Researcher: The target is a PepSY domain-containing protein from Mesorhizobium sp. YM1C-6-2: MTANPAPAQNFCAARAEMVKSLADKFKENPTAVGQIDGSAVIEVFVSEKGSWTILATDTNGQSCVVSAGEGFEFNVAALGEGA

The starting binder is a nanobody, numbered sequentially along its chain: EVQLVESGGGLVQAGGSLRLSCAASGFTDTVLFTTWYRQAPGKEREWVAAISSSGGTDYADSVKGRFTISRDNSKNTVYLQMNSLKPEDTAVYYCNVLTRDRGGLFYQYWGQGTQVTVSS

Folding the sequences together gives this model.
């Protein structure tokens, strides 16, 4: 009975466990946050090797996978004013 | 090839217990979570319990104190111990595994489901 992979968009778990898994397995730590609307935020996690994950986290502490990948780089001009 | 096989479902009287098993094989990518969901006829699928690769657990409020999720790594099997069963627990129970490949992409895998029926 073969199970086939499916996209994991909107897979959700408790934020605490998702963050711990990203840190423990991939060394991806919280790097940035952005507000979606009044009820949710986007959280960006990045490792030193450039792997990354974006989660959407709601006010109940549930985080859902939005996107992920490799090769993350900061755009220096976008990181801050007066840089 | 990846296989997920649920077992342990059946008919039980209210107040009884069942243990569901999710036996996994063939995974080569990193496994992050194994999650139990359930779906009763005419209802949307409901998240029930999850165990992370580091052993952290979480439960839906409706099952806290009655259900326990655990893992036996020697058998590549995750269990859901269901105690104090109620008719409201009647559903098909599905095992779900979240993985991440080398390119950083997440995938999930679903088993075929096992029926749990709790009679009053």
């Amino acid at each position: 009975m073969t199970a086939n992979p499916a996209p994991a968009q909107n897979f959700c778990a408790a934020r605490a466990e998702m963050v711990k898994s990203l840190a423990d397995k991939f060394k991806e730590n919280p790097t940035a946050v952005g507000q979606i609307d009044g009820s949710a935020v986007i959280e960006v996690f990045v490792s030193e090797k450039g792997s990354w994950t974006i989660l959407a986290t709601d006010t109940n502490g549930q985080s859902c996978v939005v996107s992920a990948g490799e090769g993350f780089e900061f755009n220096v001009a976008a990181l801050g004013e007066g840089a | 090839e990846v296989q997920l096989v649920e077992s342990g479902g059946g008919l039980v009287q209210a107040g009884g217990s069942l243990r569901l098993s999710c036996a996994a094989s063939g995974f080569t990518d990193t496994v992050l979570f194994t999650t139990w969901y359930r779906q009763a006829p005419g209802k949307e699928r409901e998240w029930v319990a999850a165990i992370s690769s580091s052993g952290g657990t979480d439960y839906a409020d409706s099952v806290k104190g009655r259900f326990t999720i655990s893992r036996d790594n020697s058998k590549n099997t995750v269990y859901l111990q269901m105690n104090s069963l109620k008719p409201e627990d009647t559903a098909v129970y599905y095992c779900n595994v979240l993985t991440r490949d080398r390119g950083g992409l997440f995938y999930q895998y679903w088993g075929q489901g096992t029926q749990v029926t709790v009679s009053s």

Where do they meet?

Modeller: Every structure and outcome here is a prediction, with no binding measurements behind it. The nanobody's CDR1 and CDR2 face the target helix carrying Glu17 and Phe26. CDR3 lies against the target's strands, including Phe11 and Thr53, and follows its N-terminal loop, which the framework also touches. Each variant is compared with the reference, the best design so far.

Researcher: Could serine 53 to glutamate in CDR2, with arginine 100 to leucine in CDR3, boost affinity?

Modeller: No, predicted binding falls sharply, and no reliable pose emerges. Binder Ser53 only grazes target Lys25, but Arg100 packs on target Phe26, forms a salt bridge with Glu28, and hydrogen-bonds to Thr53 and the Trp52 backbone. Leucine cannot supply those polar bonds, a plausible cause, though the substitutions aren't separated.

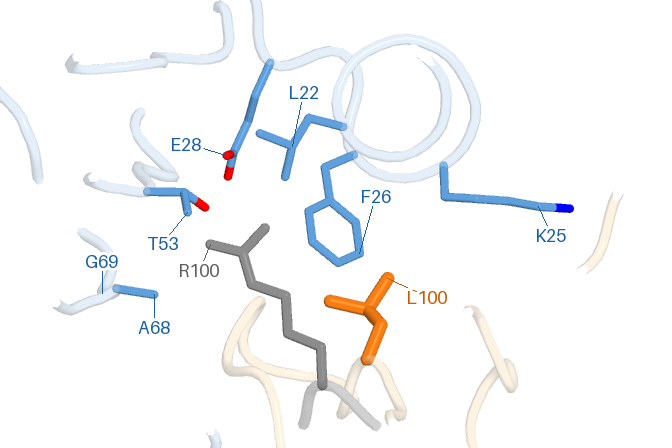
Arginine 100 to leucine near target Phe26, Glu28 and Thr53, with the old side chain gray, the new one orange and target residues blue. Only one of the repeated predictions is pictured each time, with dashes for its possible hydrogen bonds; a bond that most other predictions lack is treated as absent in the text.

Researcher: Is leucine 98 to valine, in CDR3, worth pursuing?

Modeller: No, it is predicted to bind far worse. Both side chains pack on target Phe11, and binder Phe106 even gains a backbone hydrogen bond to target Ala8. The contacts don't explain the loss; perhaps the shorter valine fits less snugly.

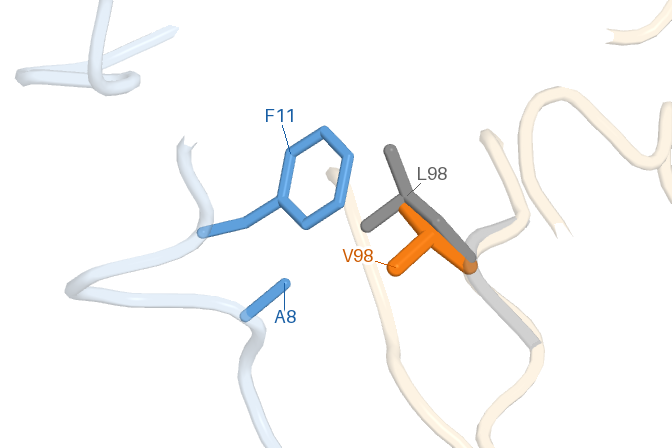
Leucine 98 to valine beside target Ala8 and Phe11.

Researcher: Comment on whether glycine 104 to alanine, in CDR3, favours binding.

Modeller: It favours predicted binding and becomes the reference. Glycine hardly reaches target Ala68, Gly69 and Glu70, whereas alanine packs on Gly69. A target glycine leaves its backbone exposed, so a methyl group may settle there well.

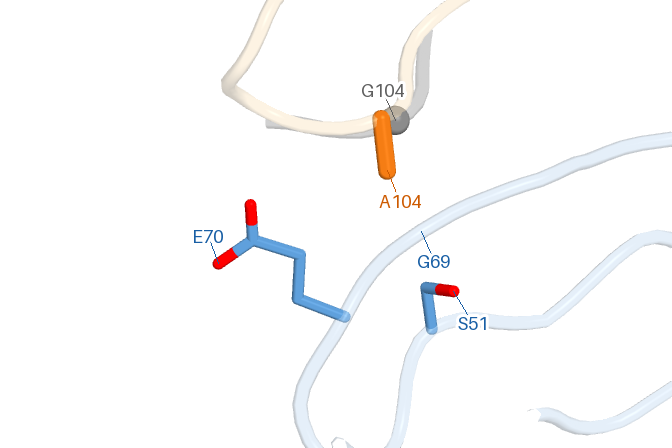
Glycine 104 to alanine beside target Ser51, Gly69 and Glu70.

Researcher: Could asparagine 96 to valine, at the base of CDR3, strengthen binding?

Modeller: No, it likely reduces binding. Asparagine only brushes target Phe11, while valine packs on it, as does binder Thr35 now. That added contact leaves the decline unexplained.

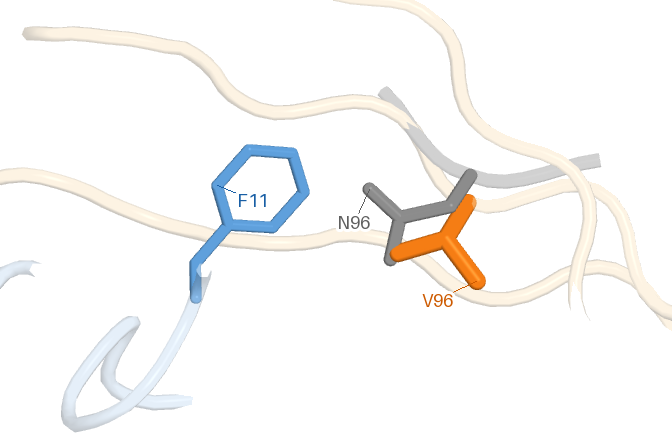
Asparagine 96 to valine beside target Phe11.

Researcher: Is arginine 100 to tryptophan, with glutamine 108 to methionine in CDR3, worth pursuing?

Modeller: No, expected binding is much weaker, with no dependable pose. Tryptophan lacks the charge for target Glu28. Binder Gln108 lies along target Ala6 and Ala8, hydrogen-bonding to the backbone at Ala6 and Pro7, and methionine lacks its side-chain amide. Either loss could matter.

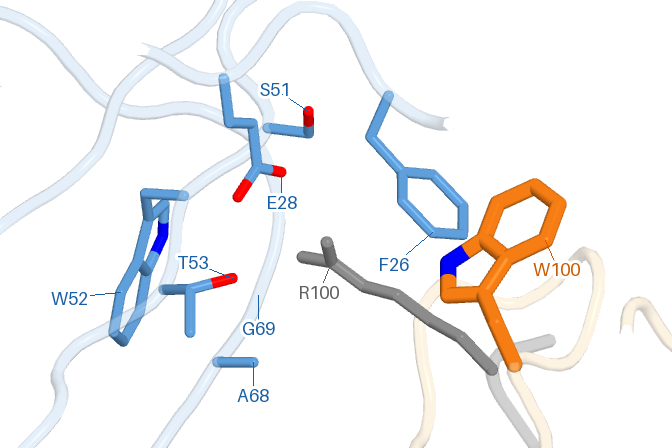
Arginine 100 to tryptophan, overlaid on the earlier pose near target Phe26, Glu28 and Thr53.

Researcher: How about leucine 98 to tryptophan with arginine 102 to isoleucine, both in CDR3?

Modeller: The pair strongly disfavours predicted binding, leaving the pose uncertain. Binder Arg102 scarcely meets target Glu70, while Leu98 packs on target Phe11. Tryptophan may be too bulky there, but its effect isn't isolated.

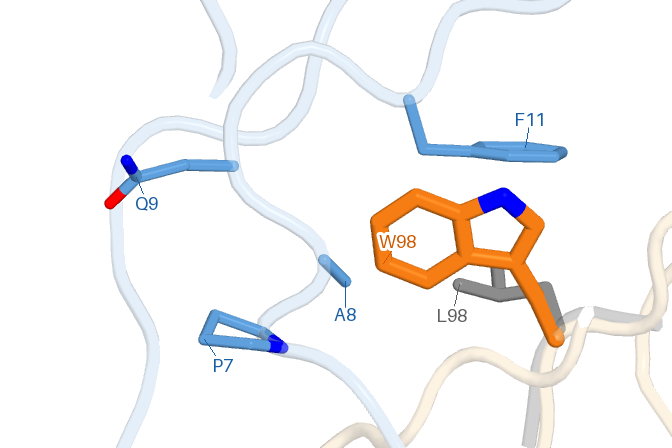
Leucine 98 to tryptophan, overlaid on the earlier pose near target Ala8 and Phe11.

Researcher: Could phenylalanine 106 to glycine, in CDR3, raise affinity?

Modeller: No, it likely lowers it greatly. The ring covers target Thr53, Val65 and Ala68; glycine offers just a backbone hydrogen bond to target Ala8. Binder Leu98 and Gln108 gain some packing and Tyr109 loses some. The uncovered, largely nonpolar patch is the probable cost.

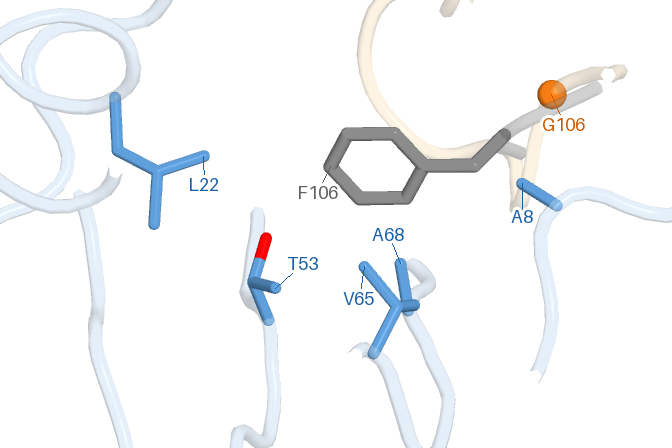
Phenylalanine 106 to glycine near target Thr53, Val65 and Ala68.

Researcher: Is aspartate 58 to asparagine, in CDR2, worth pursuing?

Modeller: Not for binding, which is predicted to stay about level, so the reference stands. Aspartate skims target Ala14, and asparagine skims Ala14 and Glu17. The charge seems to matter little at this edge.

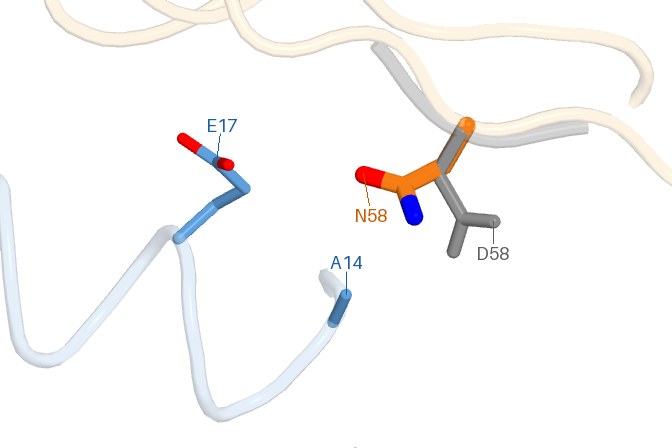
Aspartate 58 to asparagine near target Ala14 and Glu17.

Researcher: Comment on serine 53 to glutamate with glutamine 108 to tyrosine.

Modeller: They heavily disfavour computed binding, and the model finds no trustworthy pose. Tyrosine may crowd the target's Ala6 to Ala8 stretch, where glutamine fits closely. Glutamate, replacing a serine that grazes target Lys25, could also contribute.

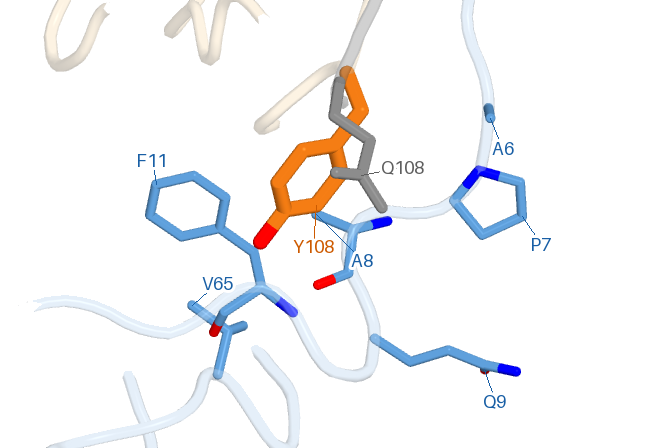
Glutamine 108 to tyrosine, overlaid on the earlier pose near target Ala6, Pro7 and Ala8.

Researcher: Could serine 54 to threonine in CDR2, with arginine 100 to valine, improve binding?

Modeller: No, a large drop is predicted, without a credible pose. Binder Ser54 lightly touches target Glu17 and Lys20. Valine has neither arginine's reach nor its charge for target Glu28, making it the likelier cause.

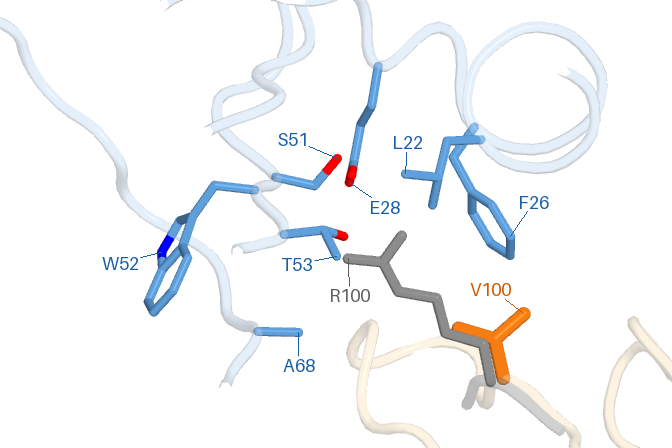
Arginine 100 to valine, overlaid on the earlier pose near target Phe26, Glu28 and Thr53.

Researcher: Is tyrosine 107 to glutamate, in CDR3, worth pursuing?

Modeller: No, modelled binding is far worse. Tyrosine packs on target Pro5, a favourable pairing of rings, while glutamate holds no stable contact. The pose shifts: binder Gln108 reaches target Phe11, but the binder's first three residues lose their hold on the target's N-terminus. Tyrosine may keep that segment in place.

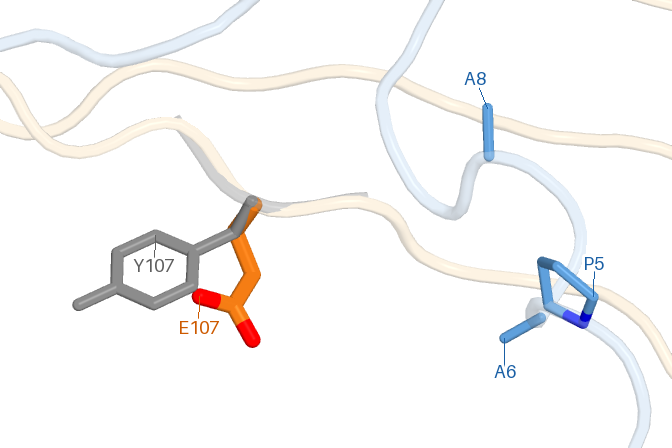
Tyrosine 107 to glutamate near target Pro5, Ala6 and Ala8.

Researcher: Does phenylalanine 33 to tyrosine, in CDR1, favour binding?

Modeller: It disfavours predicted binding. Phenylalanine nestles against target Phe11, Ala13, Glu17 and Met18. Tyrosine keeps the first two and hydrogen-bonds to the Met18 backbone, but loses packing on the helix. That bond apparently doesn't repay the cost of accommodating a hydroxyl.

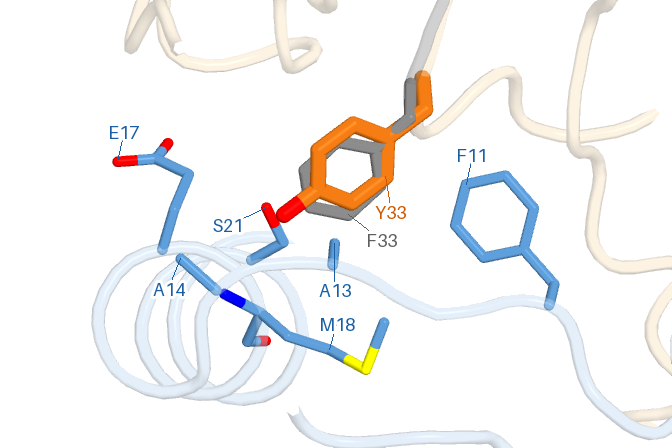
Phenylalanine 33 to tyrosine among target Phe11, Ala13, Glu17 and Met18.

Researcher: Could serine 52 to aspartate in CDR2, with glutamine 108 to glutamate, boost affinity?

Modeller: No, it likely falls. Binder Ser52 hydrogen-bonds to target Glu17, and aspartate puts a like charge there instead. Glu108 keeps the backbone bond to target Ala6, loses the bond to Pro7, and trades packing on Ala6 for Phe11. Either change could outweigh the contacts that binder Phe106 and Tyr107 gain.

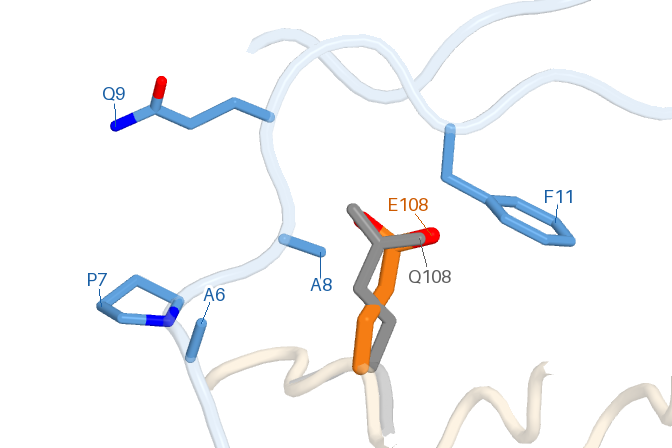
Glutamine 108 to glutamate near target Ala6, Pro7, Ala8 and Phe11.

Researcher: Is arginine 100 to tyrosine, with tyrosine 107 to serine, worth pursuing?

Modeller: No, it is expected to bind much worse, and no pose is convincing. The pair removes both the charge facing target Glu28 and the ring resting on target Pro5, so both may contribute.

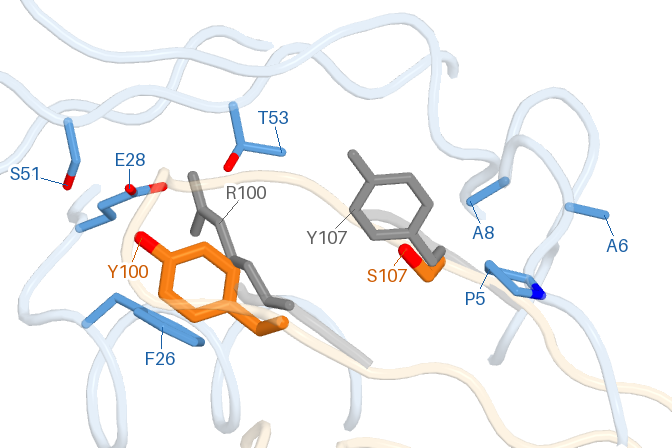
Arginine 100 to tyrosine and tyrosine 107 to serine, overlaid on the earlier pose near target Pro5, Phe26 and Glu28.

Researcher: Comment on glycine 56 to asparagine, in CDR2.

Modeller: It strongly disfavours predicted binding, with the pose unresolved. Glycine barely meets target Glu17, so lost contacts don't explain this. The loop may need glycine's small size or backbone freedom.

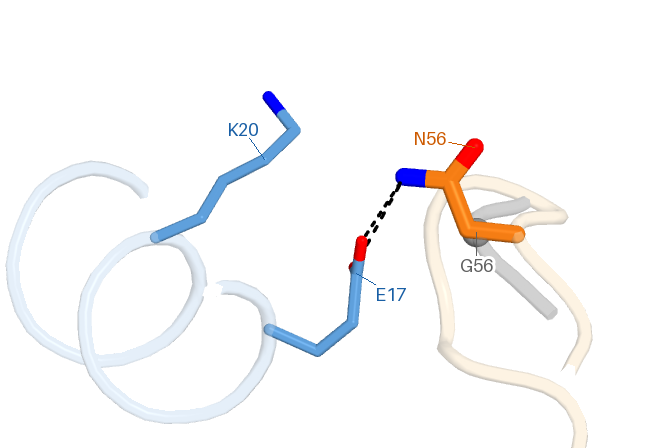
Glycine 56 to asparagine near target Glu17 and Lys20.

Researcher: Could glycine 56 to arginine, with asparagine 96 to serine, strengthen binding?

Modeller: No, it likely weakens it greatly. Arginine packs on target Glu17 and forms a salt bridge, while serine loses asparagine's light touch on target Phe11. Binder Phe106 and Tyr107 gain contacts, but Gln108 loses its bond to target Pro7. Giving up glycine may again be costly, though position 96 could share responsibility.

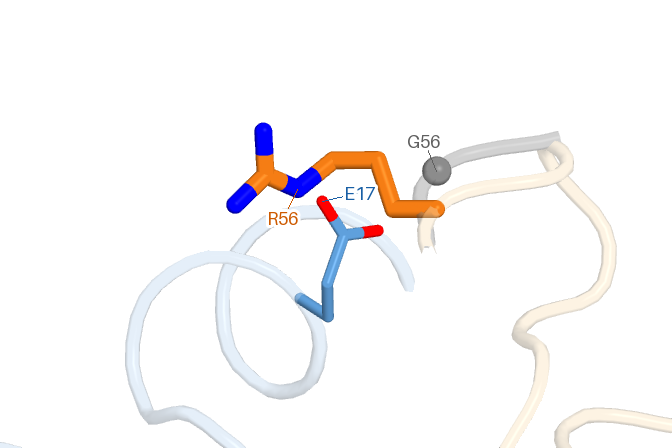
Glycine 56 to arginine beside target Glu17.

Researcher: Is serine 53 to aspartate, with arginine 102 to serine, worth pursuing?

Modeller: Yes, it is predicted to bind better and becomes the reference, retaining Ala104. Where serine grazes target Lys25, aspartate packs on it and hydrogen-bonds to target Ser21. Binder Ser102, like arginine, hardly touches target Glu70. A short acid beside lysine plausibly helps, but neither substitution is tested alone, and the earlier glutamate variants also carry second changes.

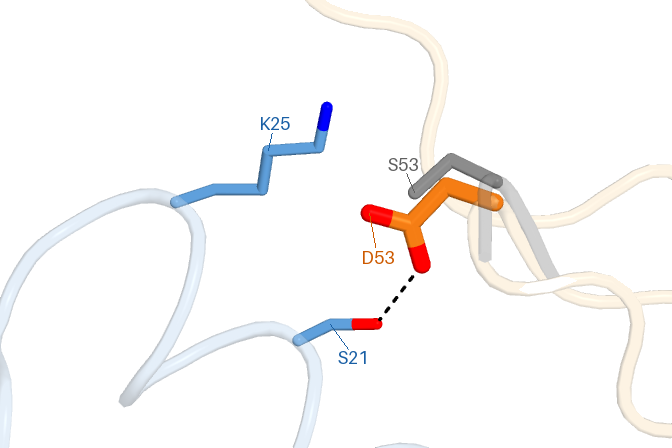
Serine 53 to aspartate beside target Ser21 and Lys25.

Researcher: Does leucine 98 to alanine favour binding?

Modeller: It disfavours predicted binding by a wide margin. Alanine still contacts target Phe11, but binder Gln108 moves onto that ring, losing its packing on target Ala6 and its bond to Pro7. Leucine's bulk may keep this neighbour in position.

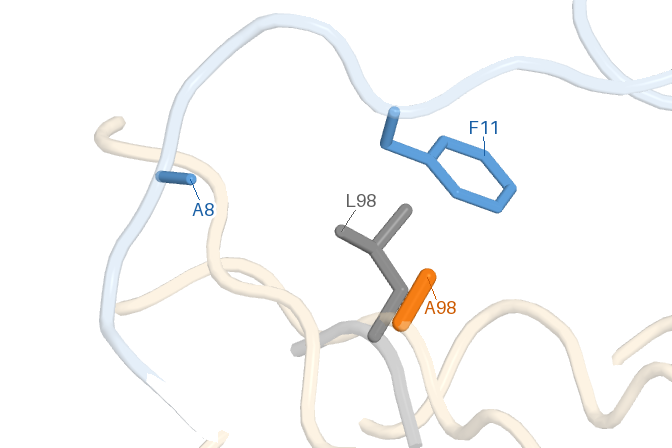
Leucine 98 to alanine beside target Ala8 and Phe11.

Researcher: Could leucine 98 to asparagine boost affinity?

Modeller: No, a steep loss is predicted, with no reliable pose. Asparagine is near leucine's size but polar, a poor partner for target Phe11. Together with valine, alanine and tryptophan, this suggests that both shape and hydrophobicity count here.

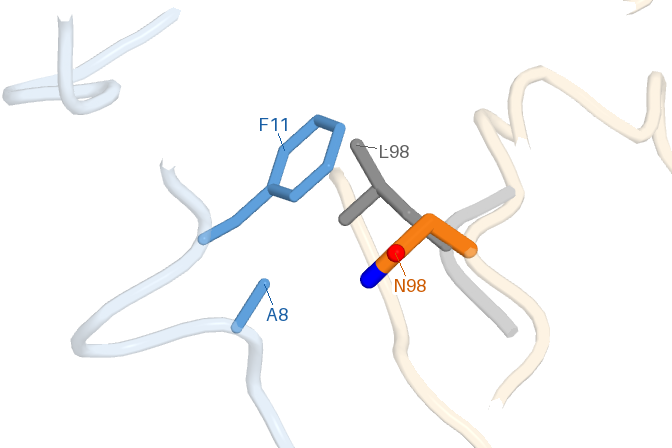
Leucine 98 to asparagine beside target Ala8 and Phe11.

Researcher: Which design comes out best overall?

Modeller: The one combining glycine 104 to alanine, serine 53 to aspartate and arginine 102 to serine. It has a confidently modelled interface and far better predicted binding than the start.

Its sequence is: EVQLVESGGGLVQAGGSLRLSCAASGFTDTVLFTTWYRQAPGKEREWVAAISDSGGTDYADSVKGRFTISRDNSKNTVYLQMNSLKPEDTAVYYCNVLTRDSGALFYQYWGQGTQVTVSS

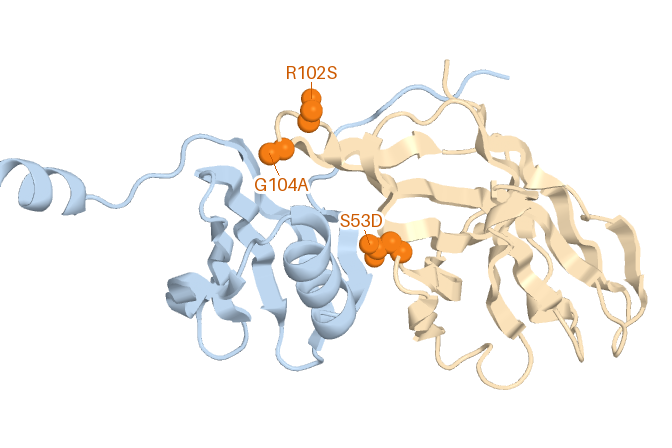
The final complex, target pale blue and binder pale orange, with side chains that differ from the start as orange spheres.

Researcher: What does this target want from a binder?

Modeller: The predictions favour closely fitted nonpolar side chains: binder Leu98 and Phe33 on target Phe11, Phe106 over target Thr53, Val65 and Ala68, Tyr107 on target Pro5, and little Ala104 on target Gly69.

On evidence from paired substitutions only, they also favour binder Arg100 at target Glu28, Gln108 along the target's N-terminal backbone, Ser52 at target Glu17, and Asp53 near target Ser21 and Lys25, accompanied by Ser102.

They argue against resizing Leu98 or making it polar, removing the rings at binder positions 106 and 107, adding a hydroxyl to Phe33, replacing Gly56 or Asn96, and probably placing an acid at position 52. An added contact or salt bridge does not by itself mean better predicted binding.